Design review of a minibinder against Immunity protein 53

The starting design is a 90-residue helical minibinder that lays its third helix across the strands and adjoining loops of its target, the bacterial Immunity protein 53. All structures and binding effects described here are computed, so they are plausible estimates rather than measurements.

Target sequence: MRSIVDWLQDWTKTQIDGDWEHEQGISIGMLDNPGWILRADISNYGDFLKASEPLGRDNDEDWIDFEIRIIAKTYVYIEIFGDINKLNQILHSFKAIIEELEEIEKRGIGILSSQRIKEIIDSVSQSLKKKS

Starting binder sequence: NEDDVIIPVEELEEGVVEILESLDKEVTGELSPEQLRELEELYREFMRELDEVIKGEELTLAEFKKGERLIARFYIRALDVIRRERYRRR

Computed backbone of the complex, before any changes:
């Protein structure tokens, strides 16, 4: 079974085109809260996304959220961010979101809604608990 | 052919207005003097680069795409400066 890091490397290779990797590409960094943020240019899936604002959080000690921004009509950017314990969930959620976008792309029609993205993130959380 | 397409400059200018409004909404508290200086420098460089793209009232597709890239770059860099303080709450 391939690791999440191996998947991320493979996916990244599919995105490299001479520009993507030199502008925003993908990054993982720290938040001052503290916490983690994954940011990625996912413009290649832009036809299947809408802008969304973060949903907000109930608990400052146990949280994960996301945001989709569409910039200049063509540049689409996702952020997935959470508390210090969420790095693994963030990475697996990103993978699951990309996989769903690729399925929509194969069908050629559909939008990945903010509600569906939340469901994916929650489902990943449950899946990770079962593996432990 | 990208050079054959004619796009009104207003389409690019609308993009600039949209990202400035979005950045304004991201400011939820007082920005530090250092953040303000950094934002001013980013904006000045952005405007300088954009002026080199905008030569008249119409753009080729290539010019429009370059303008869009400049807008996106400015937005992301400005957002990073703004959010530096936003995430330090408690």

On helix 3, binder E68, I71 and A72 meet the target stretch from A72 to Y75, while binder Y75 and I76 cover target I71. Binder R73, D80 and R83 form salt bridges along the same helix. From helix 1, binder E11 and E26 reach target K73 and R69, respectively, and in the binder's tail, Y87 and R88 rest on target L31 and D32. Each trial alters the best design so far, called the incumbent, and is compared with it.

Trial 1 makes the replacement R83A on helix 3, removing an arginine that pairs with target E67 and E79 but lies near the like charge of target R69. As a result, predicted affinity is neither gained nor lost. The alanine has no lasting contact, and binder Y75 stops packing against target R69. Relief from repulsion may offset the lost salt bridges.

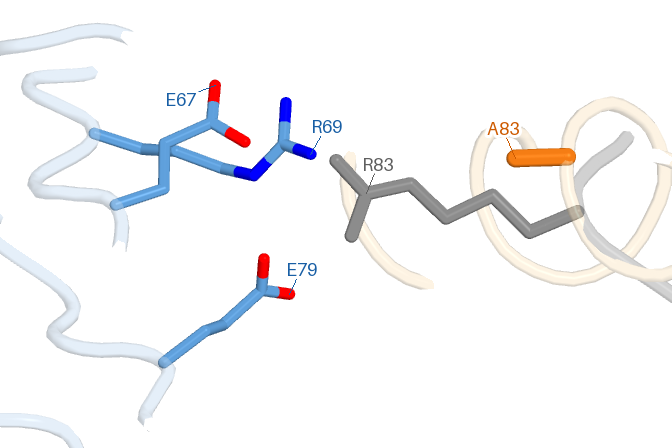
R83A beside target E67, R69 and E79, with the old side chain gray, the new one orange and target residues blue. Throughout, dashed lines are the polar contacts of just the one model drawn; the text goes by what most predictions agree on, which may be fewer bonds.

Trial 2 tests E11V on helix 1, where the glutamate forms a salt bridge with target K73. Engineered into the incumbent, it is predicted to preserve binding. Valine cannot make that bridge, which suggests the pairing is dispensable, although the variant's placement on the target is uncertain.

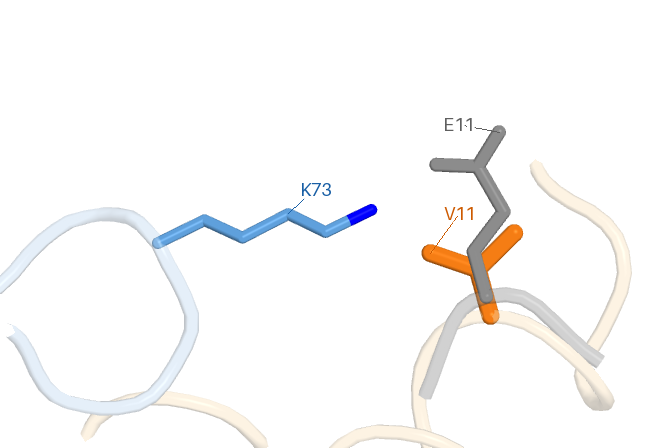
E11V shown with target K73.

Trial 3, E14D, shortens a helix 1 side chain that only grazes target K73. It is expected to leave the binder about equally potent. The aspartate makes no steady contact, as befits a peripheral position. Elsewhere, binder E68 gains packing against target T74, and binder Y87 against target N33, without evident benefit.

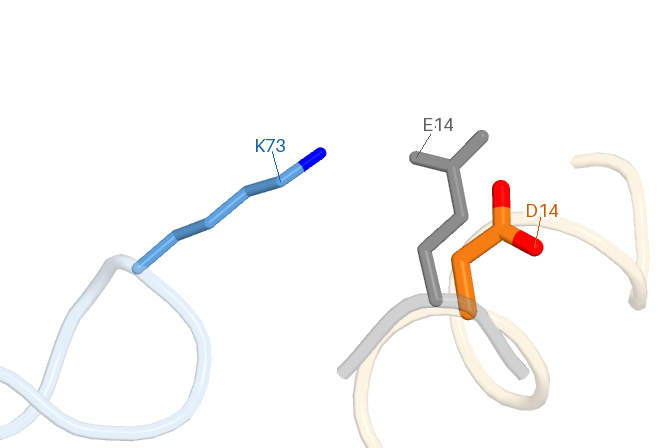
E14D shown with target K73.

Trial 4 introduces I76L on helix 3, where the isoleucine sits against target Q24, I71 and Y77. The modeling suggests no change in binding. Leucine keeps the size and hydrophobicity of isoleucine, which may be enough, but the pose is too uncertain to show whether the contacts survive.

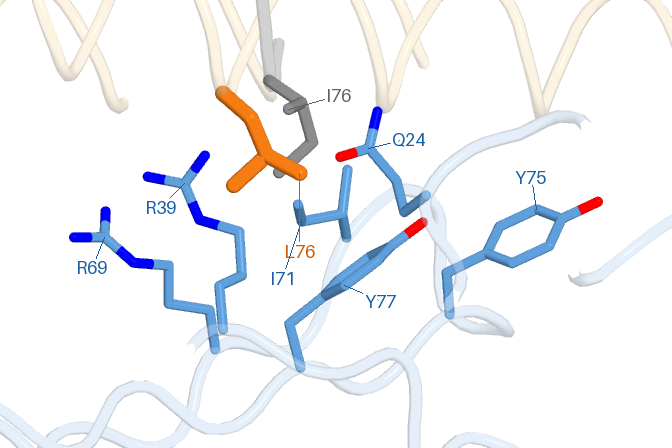
I76L among target Q24, R39, R69, I71, Y75 and Y77.

Trial 5 is E26D, at a helix 1 glutamate that pairs with target R69 while lying close to the acidic target E67. The complex is predicted to stay as stable as before. Keeping the negative charge may account for this, though no reliable pose is available to confirm the bridge.

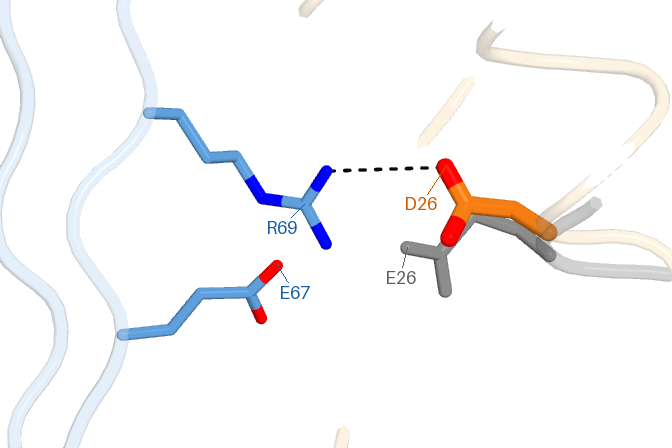
E26D beside target E67 and R69.

Trial 6 combines R83Y and R88K. The first arginine bridges to target E67 and E79, and the second to target D32. Edited this way, the binder is expected to bind just as strongly. Its position on the target is poorly defined, so neither the new contacts nor the separate effects can be assigned.

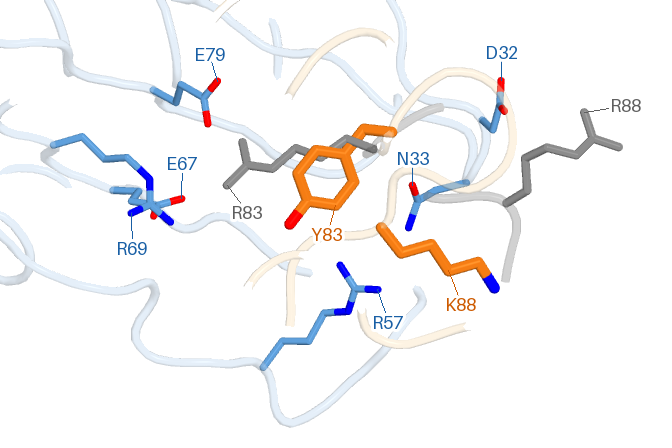
R83Y and R88K laid onto the earlier design's pose, with target D32, N33, R57, E67, R69 and E79.

Trial 7, Y87T, takes away the tail's aromatic ring, which rests on target L31. Computed affinity neither rises nor falls appreciably. The threonine's backbone hydrogen-bonds to that of target D32, and binder R86 and R89 pick up contacts, while binder R83 loses its salt bridges. The tail seems to trade one arrangement for a comparable one. The starting design remains the incumbent.

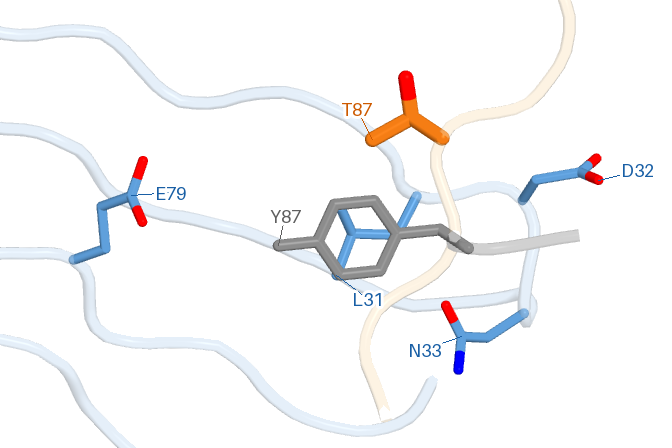
Y87T near target L31, D32, N33 and E79.

Trial 8 places I19S on helix 1, where the isoleucine just brushes target I71. Built into the incumbent, the replacement tightens predicted binding, and it is carried forward. Serine lightly touches target I71 and A72, and the bridge from binder E11 to target K73 disappears. These contacts do not explain the gain. One possibility is that a smaller side chain lets helix 1 settle more comfortably beside the target.

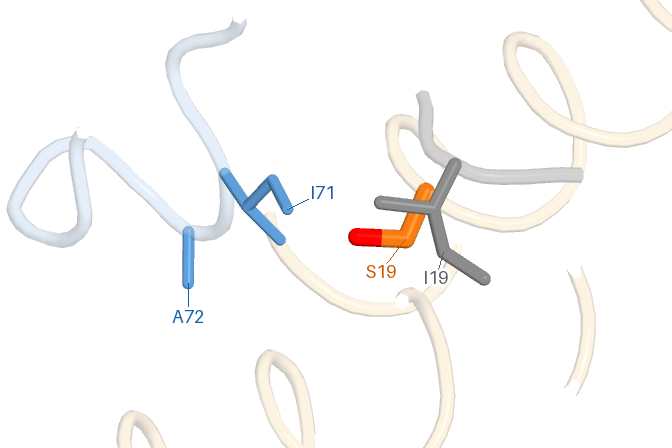
I19S next to target I71 and A72.

Trial 9 pairs G15L on helix 1 with E68Q on helix 3. The glycine has no stable contact, while the glutamate lies against target A72 and T74 and hydrogen-bonds to the latter. Together the replacements are predicted to render the binder far more potent, and both join the incumbent. Leucine now packs against target A72 and K73. Glutamine keeps the glutamate's packing and hydrogen-bonds to the backbone of target A72. In the tail, binder Y87 gains target F81, and binder R88 stops packing against target D32.

Both changes make chemical sense. Leucine favors a helix more than glycine does and offers a nonpolar surface to the target loop. Glutamine can donate a hydrogen bond to a backbone carbonyl, which a charged glutamate cannot. Because they arrive together, neither can be given the credit alone.

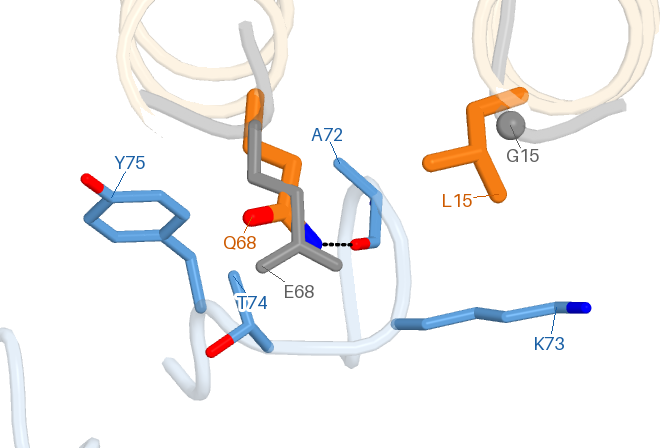
G15L and E68Q around target A72, K73, T74 and Y75.

Trial 10, Q68L, replaces the glutamine that touches target A72 and T74 and bonds to the A72 backbone. The modeled complex suggests much looser binding, so the incumbent keeps Q68. Leucine lies against target T74 and Y75 but loses both the hydrogen bond and the packing at target A72, and added packing by binder Y75 and R88 does not compensate. The site probably prefers a polar side chain that stays against target A72, where a hydrophobic one could cover backbone groups without satisfying them.

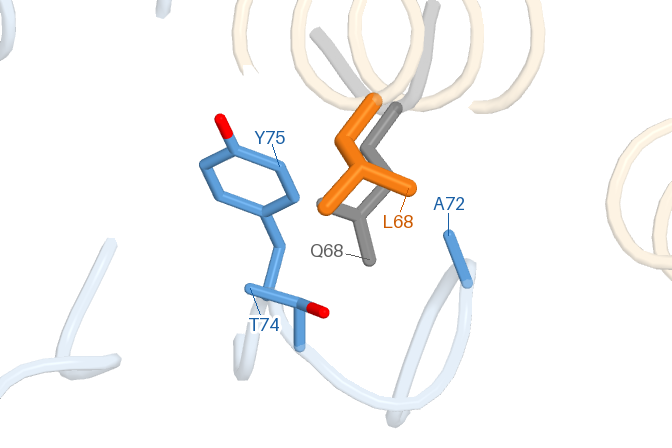
Q68L beside target A72, T74 and Y75.

Trial 11 makes P33E on helix 2, at a proline with no regular partner on the target. The computed complex holds together as before. Glutamate finds no partner either, so this position probably lies outside the interface.

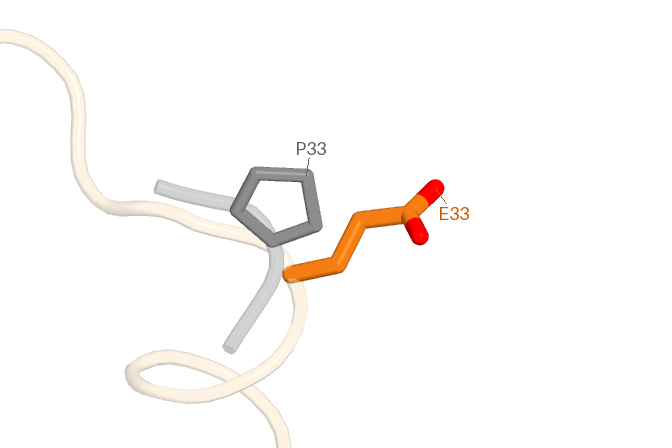
P33E, with no target residue close enough to be drawn.

Trial 12, E18Q, neutralizes a helix 1 glutamate in glancing contact with target K73. With this replacement, the binder is expected to bind about as strongly. Glutamine has no persistent contact, which suggests that the charge contributes little in this incumbent.

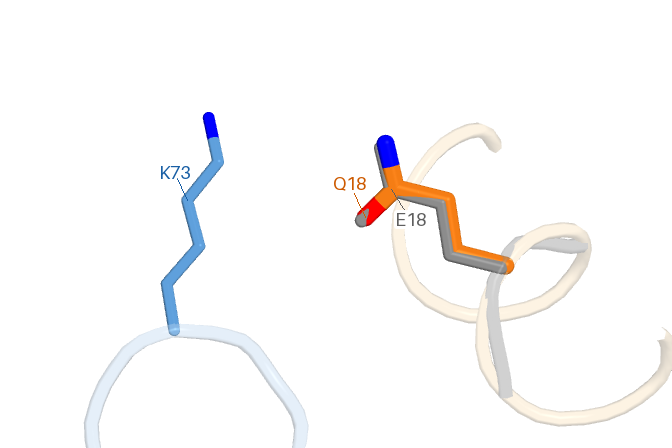
E18Q shown with target K73.

Trial 13 tests R88H in the tail, where the arginine now only skims target R57. Predicted affinity is essentially unchanged as a result. Histidine settles against target D32, while binder I76 loses contact with target R39. These small shifts may cancel, or may simply matter little.

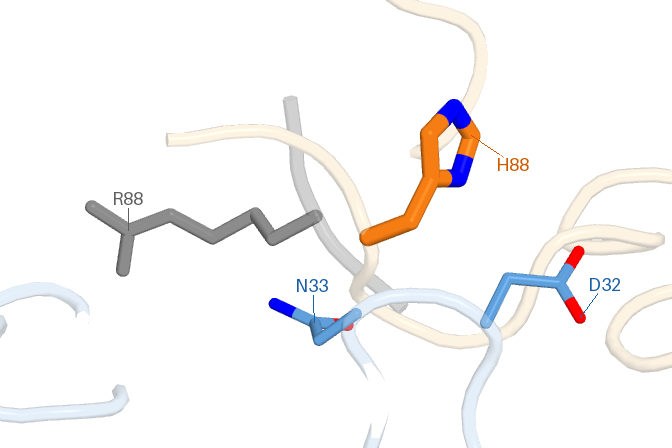
R88H near target D32 and N33, with the old binder laid onto the new pose.

Trial 14 is L15M, at the leucine lying against target A72 and K73. Introduced into the incumbent, it preserves modeled binding. Methionine covers the same residues, so either sizable nonpolar side chain appears to suit this loop. With no improvement, L15 stays.

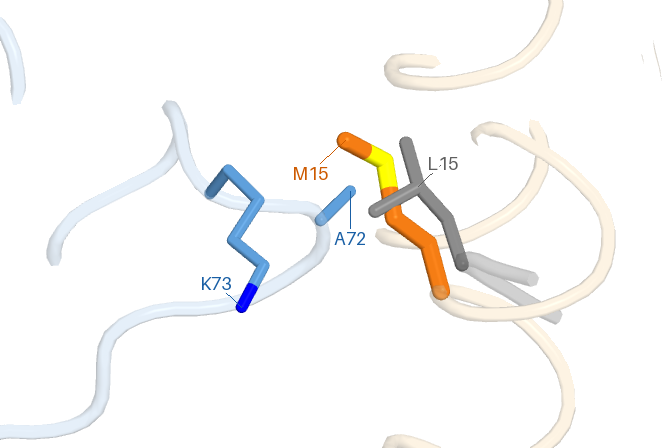
L15M beside target A72 and K73.

Trial 15 combines Q68T with E85N. The glutamine contacts target T74 and bonds to the backbone of target A72, while the tail glutamate grazes target D32. The pair is predicted to leave the binder equally potent. Threonine stays against target A72 without the hydrogen bond, and the asparagine makes a backbone-to-backbone bond with target D32. Binder Y87 moves from target L31 to W63 and D65. Set beside Q68L, this suggests that polarity or contact with target A72 matters more than that particular bond, though the rearranged tail could be masking a loss.

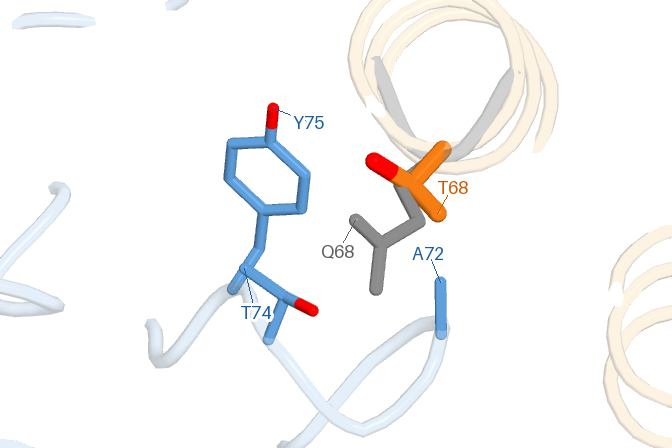
Q68T beside target A72, T74 and Y75.

Trial 16, S19A, removes the hydroxyl from a serine in light contact with target I71 and A72. The modeled complex indicates no real change in binding. Alanine makes no steady contact, and binder I76 comes away from target I71. Since alanine matches serine and serine outperforms isoleucine, small size is the likelier advantage at this position.

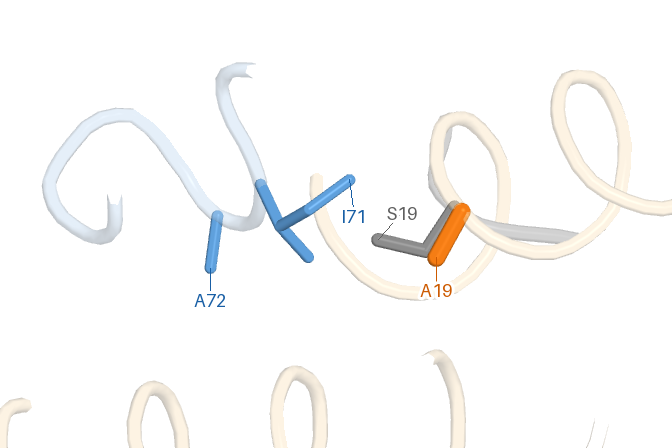
S19A shown with target I71 and A72.

Trial 17 brings together R69F and E85L. Binder R69 forms a salt bridge with target D19 and leans on target E23 and Y75, while binder E85 brushes target D32. With both replacements, the complex is predicted to remain about as strong. Phenylalanine retains the packing without the bridge, and leucine only skims target D32. Covering this surface may therefore count for more than the charge, although neither replacement is tested alone.

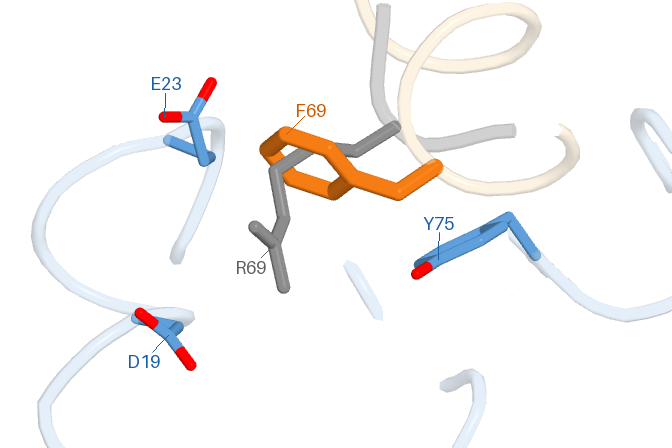
R69F near target D19, E23 and Y75.

Trial 18 joins E26Q to A72S. Binder E26 pairs with target R69 near the like-charged target E67, and binder A72 sits against target Y75. So edited, the binder is expected to hold the target just as firmly. Glutamine keeps only a faint contact with target R69, while serine retains the packing and adds a hydrogen bond to target Y77. The new bond and reduced repulsion may balance the lost bridge. The incumbent is still the design from trial 9.

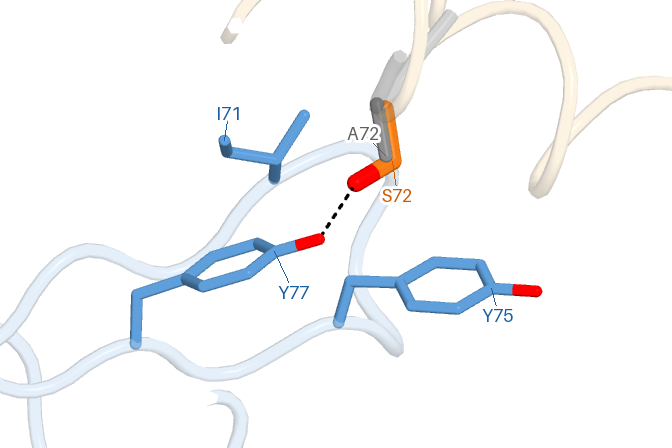
A72S beside target I71, Y75 and Y77.

Trial 19 makes R84G where helix 3 gives way to the tail, at an arginine that scarcely reaches target D32. As a result, predicted affinity is gained, and the replacement is kept. Glycine itself has no lasting contact, but binder Y87 and R88 gain hydrogen bonds to the backbone of target D32, and R88 also packs against that residue. Binder R69, I76 and Y87 give up contacts with target E23, R39 and N33, respectively. Glycine allows backbone angles that other residues disfavor, so it probably helps the tail turn onto the target loop.

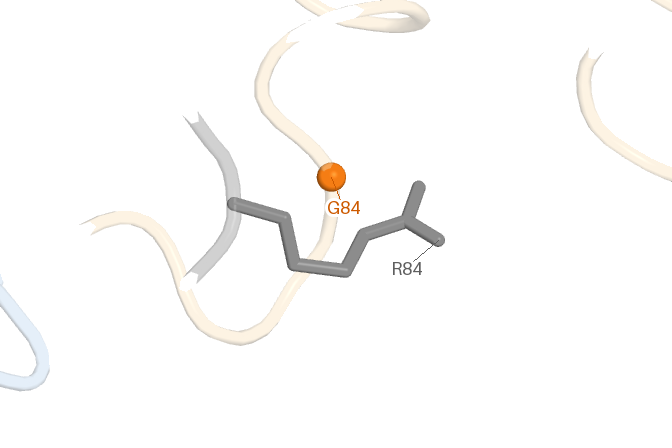
R84G, with no target residue close enough to be drawn.

The best design overall carries G15L, I19S, E68Q and R84G. It is predicted to bind far better than the starting design, and its interface is modeled with confidence.

Final binder sequence: NEDDVIIPVEELEELVVESLESLDKEVTGELSPEQLRELEELYREFMRELDEVIKGEELTLAEFKKGQRLIARFYIRALDVIRGERYRRR

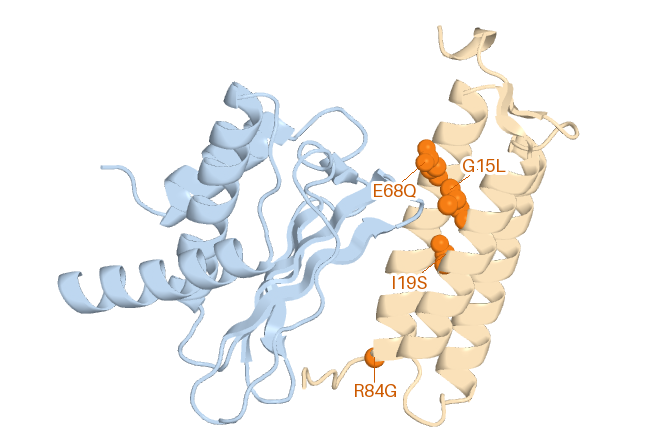
The whole final complex, with the target pale blue, the binder pale orange and side chains that differ from the start as orange spheres.

The predictions favor a binder that fits closely around target A72, K73 and T74. That means leucine or methionine at binder position 15, a small residue such as serine or alanine at 19, and a polar residue at 68, where glutamine can bond to the target backbone. Beside these, binder I71, A72, Y75 and I76 provide largely nonpolar packing against target A72, Y75, I71 and Y77, respectively, although the trials probe this patch only lightly.

Salt bridges surround that center in the final model, running from binder E18, E26, R69, R73, D80 and R83 to target K73, R69, D19, E23, R39 and E79, in that order. Variants lacking the charge at binder position 18, 26, 69 or 83 fare about the same as their incumbents, while 73 and 80 are untested. The predictions also favor glycine at binder position 84, with the tail lying along target L31, D32 and N33 and binder R89 reaching target E67 and E79. They argue against a bulky isoleucine at binder position 19 and, most strongly, against leucine in place of the polar side chain at 68.